The target was a DUF960 domain-containing protein from Butyricicoccus pullicaecorum: MKPRYITCGIQTTIPPWLQTLLWYMRDSMEVSERDYLQIFHLSCDGDRQRIEHTQEQPEYKHIVTIPGEQPVEVKVYIIEDPDHITMLLADEY

The starting binder was a nanobody, numbered sequentially along its chain: QVQLQESGGGLVQPGGSLRLSCAASGSISGIDNVGWYRQAPGKQREPVAISYKRGLITYAEPVKGRFTISRDNAQNKVYLQMNSLKPEDTAVYYCWLRPGPGAPDSWGQGTQVTVSS

Computed backbone of the complex, before any changes:
């Protein structure tokens, strides 16, 4: 299993339970092939946390809306490189 | 599939410099990611420097401040400038290129860098 890292931006912006959920959503993808770039659009839906998970090739889209006390509004990437995987804010890309 | 060929390796004394070059057989314009990996004898291949499409550049901690990755899209080349070389930098250096979603990555054959007094 490849080592997993998070950036300082993730550490300061994304609470640990949400980080765990994003990793789980990537790991649980029902797709023929996982692309190197996973895109997560985190948004507020009232008091709820909305998460739109996509990849470009093959096309994949999965939306989860869950209770959250402090929803965050940000785009997050998970990038798989040959020897490791990194979660980072889109602004850090 | 793009073919990659490294050059610029060799034997150098500690504190010296080398510039590695990677020539691509096709256009690298629009290529998502390019990078350099290295593998020392008996060790796993590890990242050295990666240049991502949108401008992010990452370096392995042991080489930060000493190595610089760059690319020249017009000449279809990727470079690694290696300064203040140490014996621990001794390895085969591989060029790596990621075209984008849905396409396989490409690896060069490697170039040997040996840092020894």
């Amino acid at each position: 299993m490849k080592p997993r890292y998070i950036t300082c931006g993730i550490q300061t912006t994304i609470p640990p339970w949400l980080q765990t959920l994003l990793w789980y959503m990537r790991d649980s993808m029902e797709v023929s092939e996982r692309d190197y770039l996973q895109i997560f659009h985190l948004s507020c839906d009232g008091d709820r946390q909305r998460i739109e998970h996509t990849q470009e090739q093959p096309e994949y889209k999965h939306i989860v809306t869950i209770p959250g006390e402090q929803p965050v509004e940000v785009k997050v990437y998970i990038i798989e490189d040959p020897d490791h995987i990194t979660m980072l804010l889109a602004d850090e890309y | 599939q793009v073919q990659l060929q490294e050059s610029g390796g060799g034997l150098v004394q500690p504190g010296g410099s080398l510039r590695l070059s990677c020539a691509a057989s096709g256009s690298i314009s629009g290529i998502d990611n390019v990078g350099w990996y290295r593998q020392a004898p008996g060790k796993q291949r590890e990242p050295v420097a990666i240049s991502y499409k949108r401008g992010l550049i990452t370096y392995a901690e042991p080489v930060k401040g000493r190595f610089t990755i760059s690319r020249d899209n017009a000449q279809n080349k990727v470079y690694l400038q290696m300064n203040s070389l140490k014996p621990e930098d001794t390895a085969v250096y591989y060029c790596w290129l990621r075209p984008g979603p849905g396409a396989p990555d490409s690896w060069g054959q490697g170039t040997q860098v040996t840092v020894s007094s």

The site was acidic, taking in the target's Asp35–Tyr36 and Glu56–Gln57 loops, the strand and loop from Glu80 to Asp83, and the terminal Tyr93. The binder's CDR1 met Tyr36, its CDR2 reached Asp81 and Tyr93, and its framework lay against Pro82 and Asp83. CDR3 stretched from Pro82 to Gln57. Every structure and binding outcome here was computed, and none was measured.

The I50Y variant showed better predicted binding. In CDR2, Ile50 had only grazed target Asp81, whereas the larger tyrosine rested against Asp81 and His84. Binder Asn33 and Lys53 also engaged Tyr93, although Asp32 lost its packing on Tyr36 and Tyr37 its hydrogen bond to Asp83. This became the baseline.

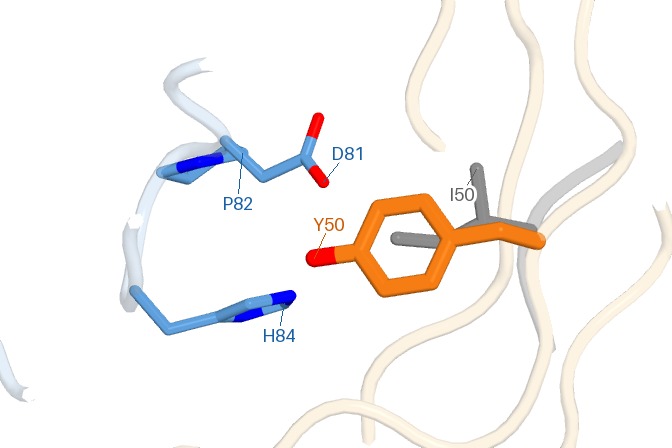
I50Y beside Asp81, Pro82 and His84, with the old side chain gray, the new one orange and target residues blue. Only one of the repeated predictions is pictured each time, with dashes for its possible hydrogen bonds; the text counts only contacts that most of the models share.

My guess from the modelling was that N33D+L56R strengthened binding. In CDR1, Asp33 kept asparagine's hydrogen bond to target Tyr93 and added packing. Arg56 touched Glu92 as well as Tyr93, and binder Arg54 gained a hydrogen bond to the Ala90 backbone. Positive charge plausibly suited this acidic corner, though the edits shared the credit. Both were kept.

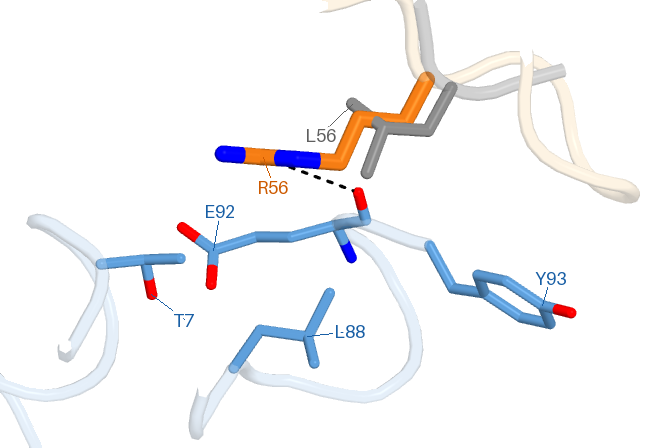
L56R near target Thr7, Leu88, Glu92 and Tyr93.

With D33E+R98W, predicted affinity fell far below the baseline, and no reliable pose emerged. In CDR3, Arg98 had packed against target Tyr36, hydrogen-bonded to the Glu80 backbone and formed a salt bridge with Asp81. Tryptophan could not supply that charge, but lengthening Asp33 may also have mattered.

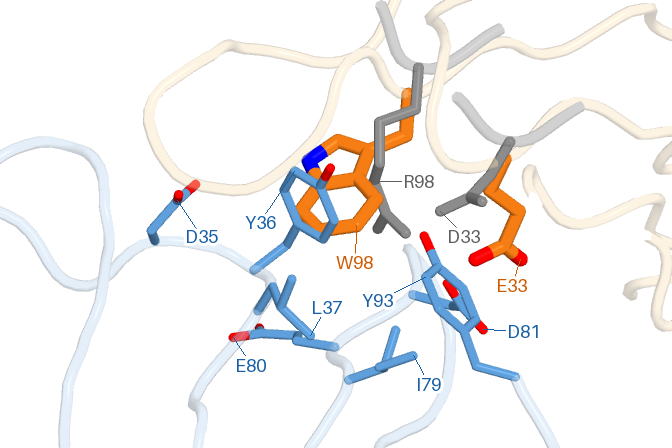
D33E+R98W overlaid on the baseline pose, near target Tyr36, Glu80, Asp81 and Tyr93.

K53R was expected to weaken binding. Lysine and arginine both carried a positive charge and both lay against target Tyr93, so the contacts left the loss unexplained.

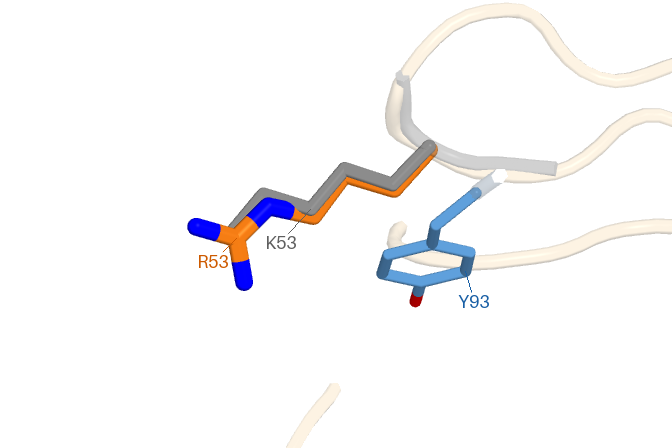
K53R beside target Tyr93.

Y50A+G55R made the modelled binder stickier. Ala50 gave up tyrosine's packing on target Asp81 and His84. Meanwhile, where Gly55 had only brushed Tyr93, Arg55 hydrogen-bonded to the Asp91 backbone and paired its own backbone with Tyr93's. These bonds may have outweighed the lost packing, though neither edit was tried alone. This became the baseline.

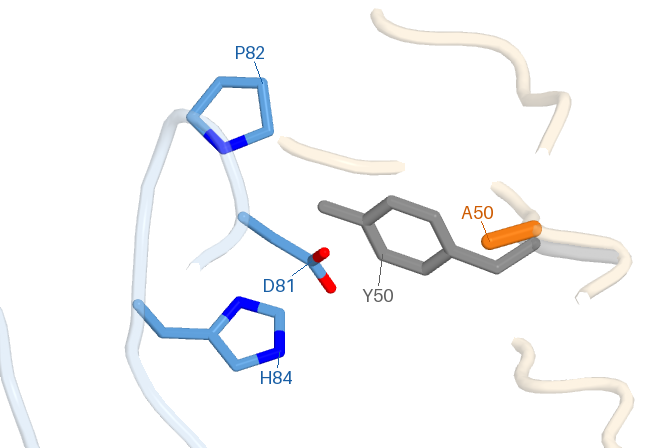
Y50A near target Asp81, Pro82 and His84.

Upon D33Y+R98Q, the complex was predicted to form far less readily, with no convincing pose. Neutral glutamine could not preserve Arg98's salt bridge to target Asp81, and a bulky ring at 33 may have crowded Tyr93.

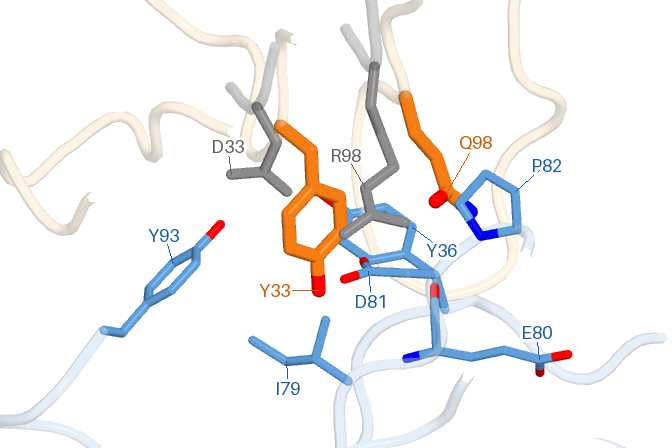
D33Y+R98Q overlaid on the baseline pose, near target Tyr36, Asp81 and Tyr93.

The I31V+R54K variant showed poorer predicted binding. Neither residue at 31 held a steady contact. Lys54 still lay against target Tyr93 but lacked arginine's hydrogen bond to the Ala90 backbone, suggesting that charge alone was insufficient there.

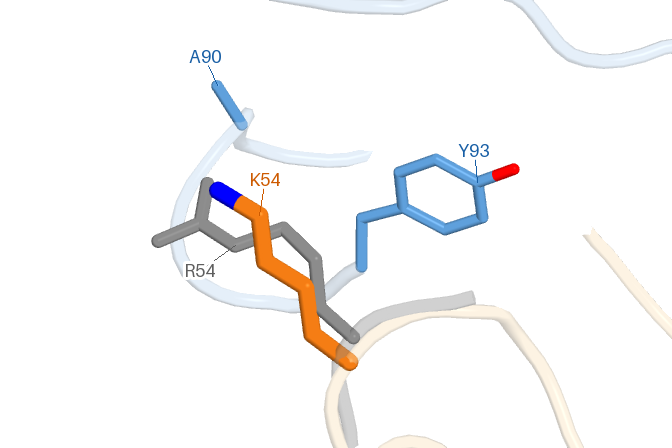
R54K near target Ala90 and Tyr93.

My reading of the prediction was that R56L+W96V greatly weakened binding. Arg56 had rested on target Tyr93, and Trp96 in CDR3 on Pro82; the variant had no dependable pose. It gave up both a positive charge and an aromatic face suited to a proline ring, and either could have mattered.

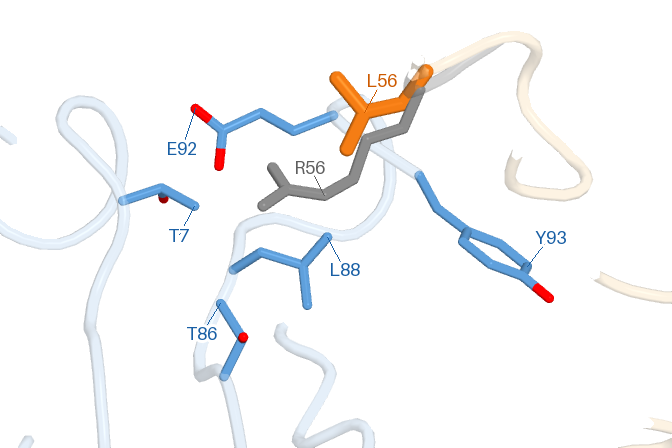
R56L overlaid on the baseline pose, near target Leu88, Glu92 and Tyr93.

For Y52R+R56L, computed affinity dropped sharply. Arg52 replaced tyrosine's hydrogen bond and packing at target Asp81 with a salt bridge. Both edited positions still touched Tyr93, though binder Asp33 stopped packing there. The new salt bridge apparently could not offset losing the ring, the charge at 56, or both.

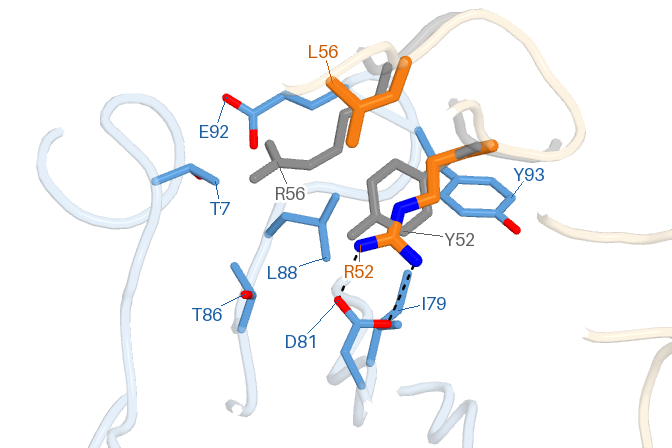
Y52R+R56L near target Asp81, Glu92 and Tyr93.

D33L was expected to weaken binding greatly. Leucine could not make aspartate's hydrogen bond to target Tyr93 and settled against Tyr36 instead. Despite new contacts from CDR2, the binder lost Arg98's salt bridge, Arg55's backbone pairing and Pro47's packing on Asp83. A small polar residue at 33 seemed to keep the wider interface aligned.

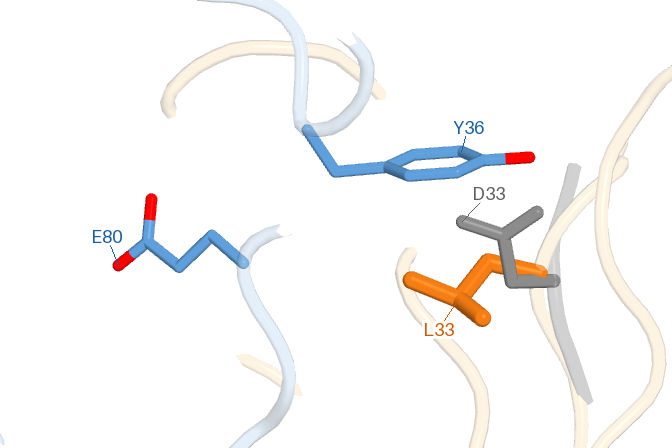
D33L near target Tyr36 and Glu80, with the old binder overlaid on the new pose.

D32F+G102S left the modelled binder less sticky. Asp32 had only skimmed target Tyr36 and Tyr93, and phenylalanine found no steady partner. In CDR3, Gly102's backbone had hydrogen-bonded to Asp35, whereas serine merely brushed Gln57. Perhaps that bond needed glycine's flexibility, though the edits were not separated.

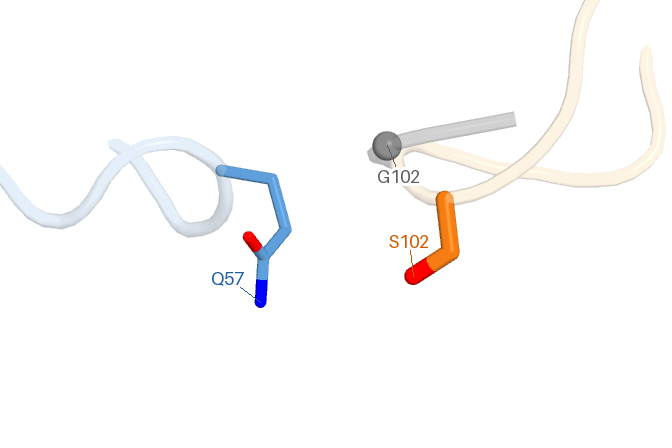
G102S beside target Gln57.

Upon R54L+G102F, the predicted complex formed much less readily and had no trustworthy pose. Leucine's side chain could not reproduce Arg54's hydrogen bond to target Ala90, and phenylalanine added bulk where Gly102 had approached Asp35.

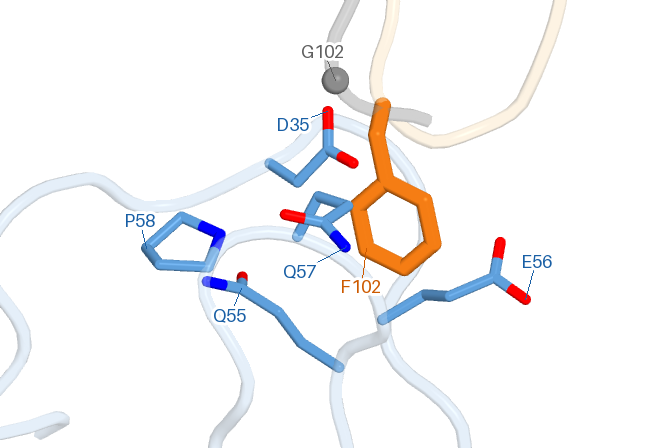
G102F overlaid on the baseline pose, near target Asp35, Glu56 and Gln57.

The Y52E variant showed far poorer predicted binding and could not be placed with confidence. Tyr52 had hydrogen-bonded to target Asp81 and packed against both it and Tyr93. Glutamate removed that bridging ring and probably faced repulsion from Asp81.

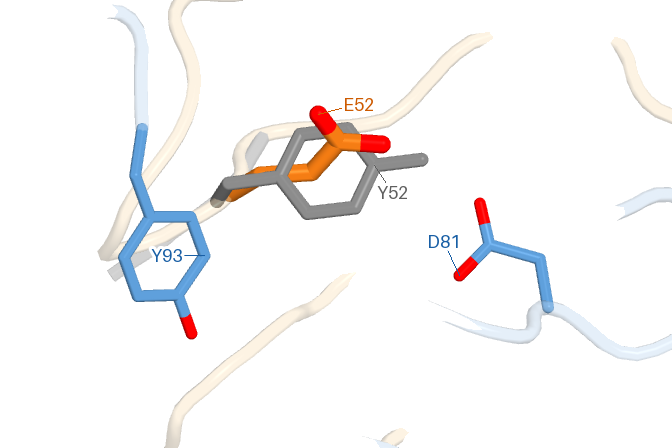
Y52E overlaid on the baseline pose, near target Asp81 and Tyr93.

My guess, going by the model, was that R54Q+G100S weakened binding. Position 100 only grazed target Tyr36, before and after. Gln54, like lysine earlier, stayed against Tyr93 without bonding to Ala90, making it the likelier cause.

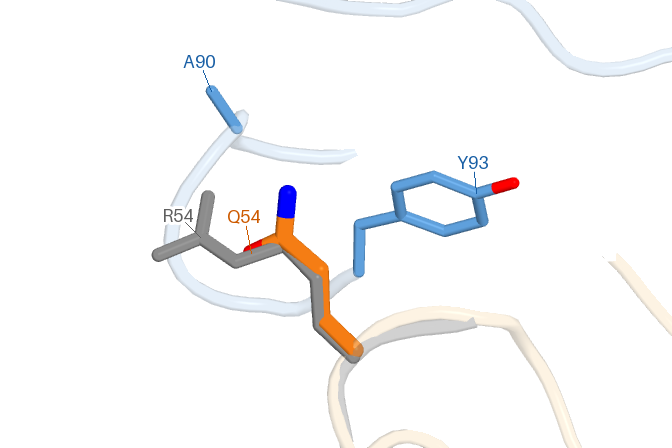
R54Q near target Ala90 and Tyr93.

With K53L, predicted affinity decreased. Leucine kept lysine's contact with target Tyr93. Lost charge could not be the whole story at this position, since arginine had also fared worse; something particular to lysine seemed preferred.

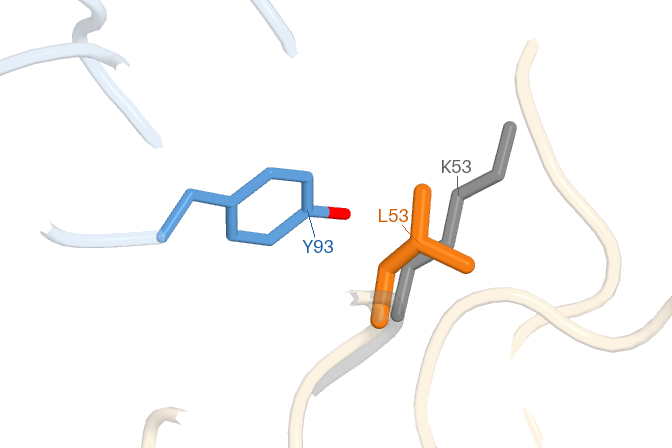
K53L beside target Tyr93.

D33N was expected to leave binding about as it was. Asparagine kept the hydrogen bond to target Tyr93 without the packing, while binder Arg56 picked up Leu88. Size and hydrogen bonding therefore seemed to count more than charge at 33, hinting that L56R had driven the earlier paired gain. The baseline kept Asp33.

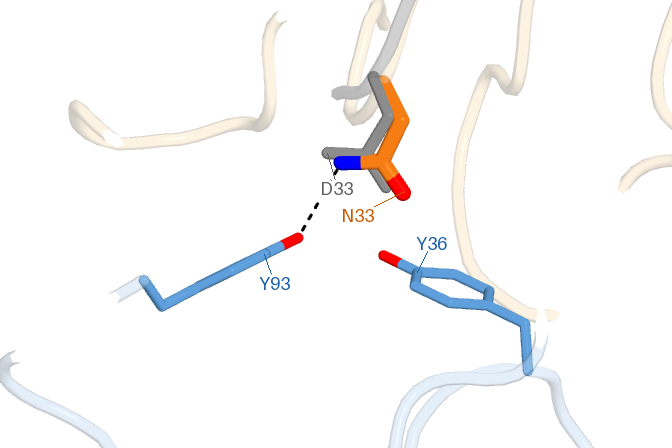
D33N near target Tyr36 and Tyr93.

R54W made the binder far less sticky in the prediction. Tryptophan touched target Tyr93 but lost the Ala90 hydrogen bond. Binder Asp33 and Arg56 also stopped packing on Tyr93, and Arg55 lost its backbone pairing, as though the large ring had disturbed the whole cluster.

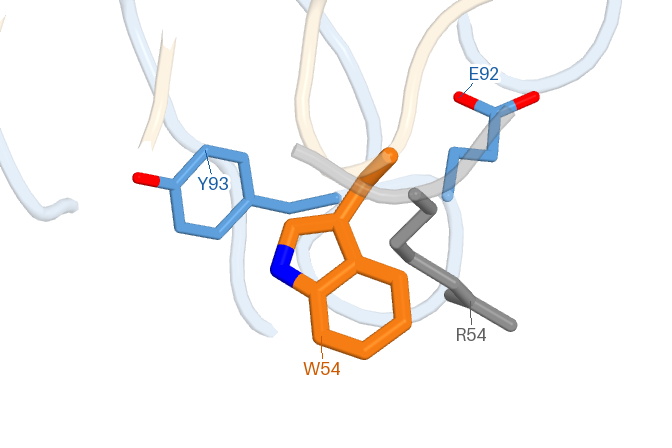
R54W near target Glu92 and Tyr93, with the old binder overlaid on the new pose.

Upon R98N, the complex was computed to form far less readily, without a credible pose. Short, neutral asparagine presumably could not span target Tyr36, Glu80 and Asp81 as arginine had. Here, replacing Arg98 was enough on its own to undo the modelled interface.

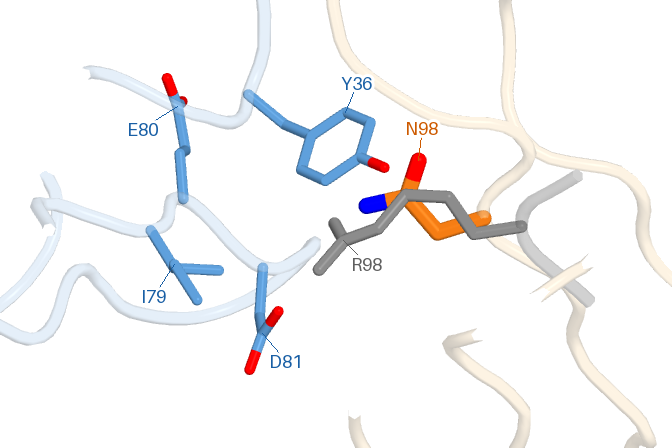
R98N overlaid on the baseline pose, near target Tyr36, Glu80 and Asp81.

The Y52K+G102V variant showed much poorer predicted binding, and its pose was uncertain. Lysine removed the ring between target Asp81 and Tyr93, while branched valine may have hindered the backbone bond that Gly102 had made to Asp35. Their separate effects remained unknown.

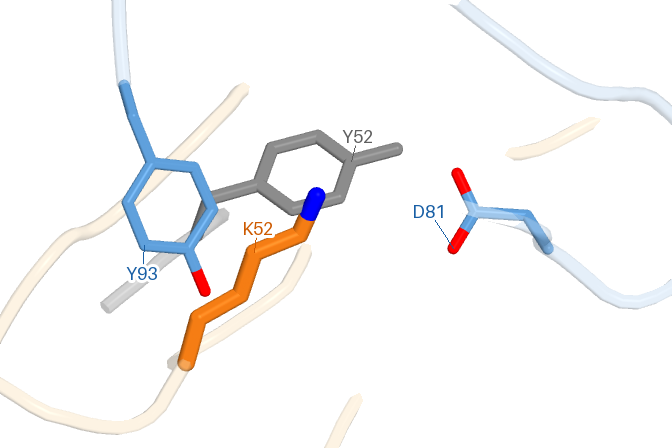
Y52K near target Asp81 and Tyr93.

The best design overall came from the Y50A+G55R variant and differed from the start by N33D+I50A+G55R+L56R. It had a confidently modelled interface and was predicted to bind far better than the starting nanobody.

Its sequence was: QVQLQESGGGLVQPGGSLRLSCAASGSISGIDDVGWYRQAPGKQREPVAASYKRRRITYAEPVKGRFTISRDNAQNKVYLQMNSLKPEDTAVYYCWLRPGPGAPDSWGQGTQVTVSS

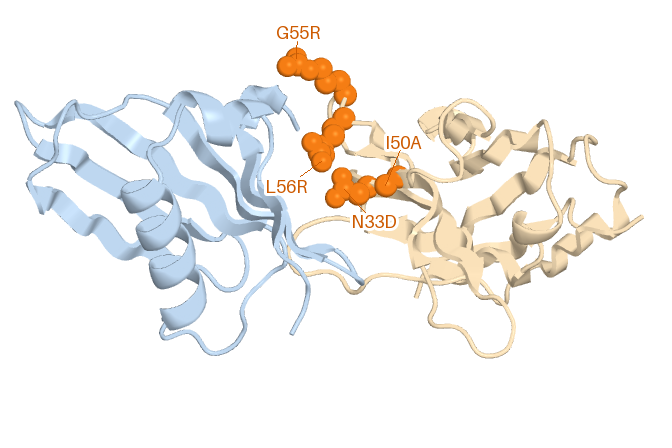
The final complex, with the target pale blue, the binder pale orange and side chains differing from the start as orange spheres.

So what did this target want? The predictions favored a binder that held both Asp81 and the terminal Tyr93. That meant arginine at binder position 98 for the salt bridge, tyrosine at 52 to span both target residues, and aspartate or asparagine at 33 to hydrogen-bond to Tyr93. They also favored a basic CDR2 around the target's acidic tail: lysine at 53, arginine at 54 and 55 for bonds to the target backbone, and probably arginine at 56. Position 50 needed no large side chain in that setting.

Glycine at 102 and tryptophan at 96 looked worth keeping, although both were changed only in pairs. Framework Tyr37, Pro47 and Trp107 covered target Pro82 and Asp83 but went untested. The predictions argued against a greasy residue at 33, an acid at 52, bulk like tryptophan at 54 and losing the arginine at 98. Even swapping lysine and arginine at 53 or 54 appeared costly, so matching the target's charge was only part of the fit.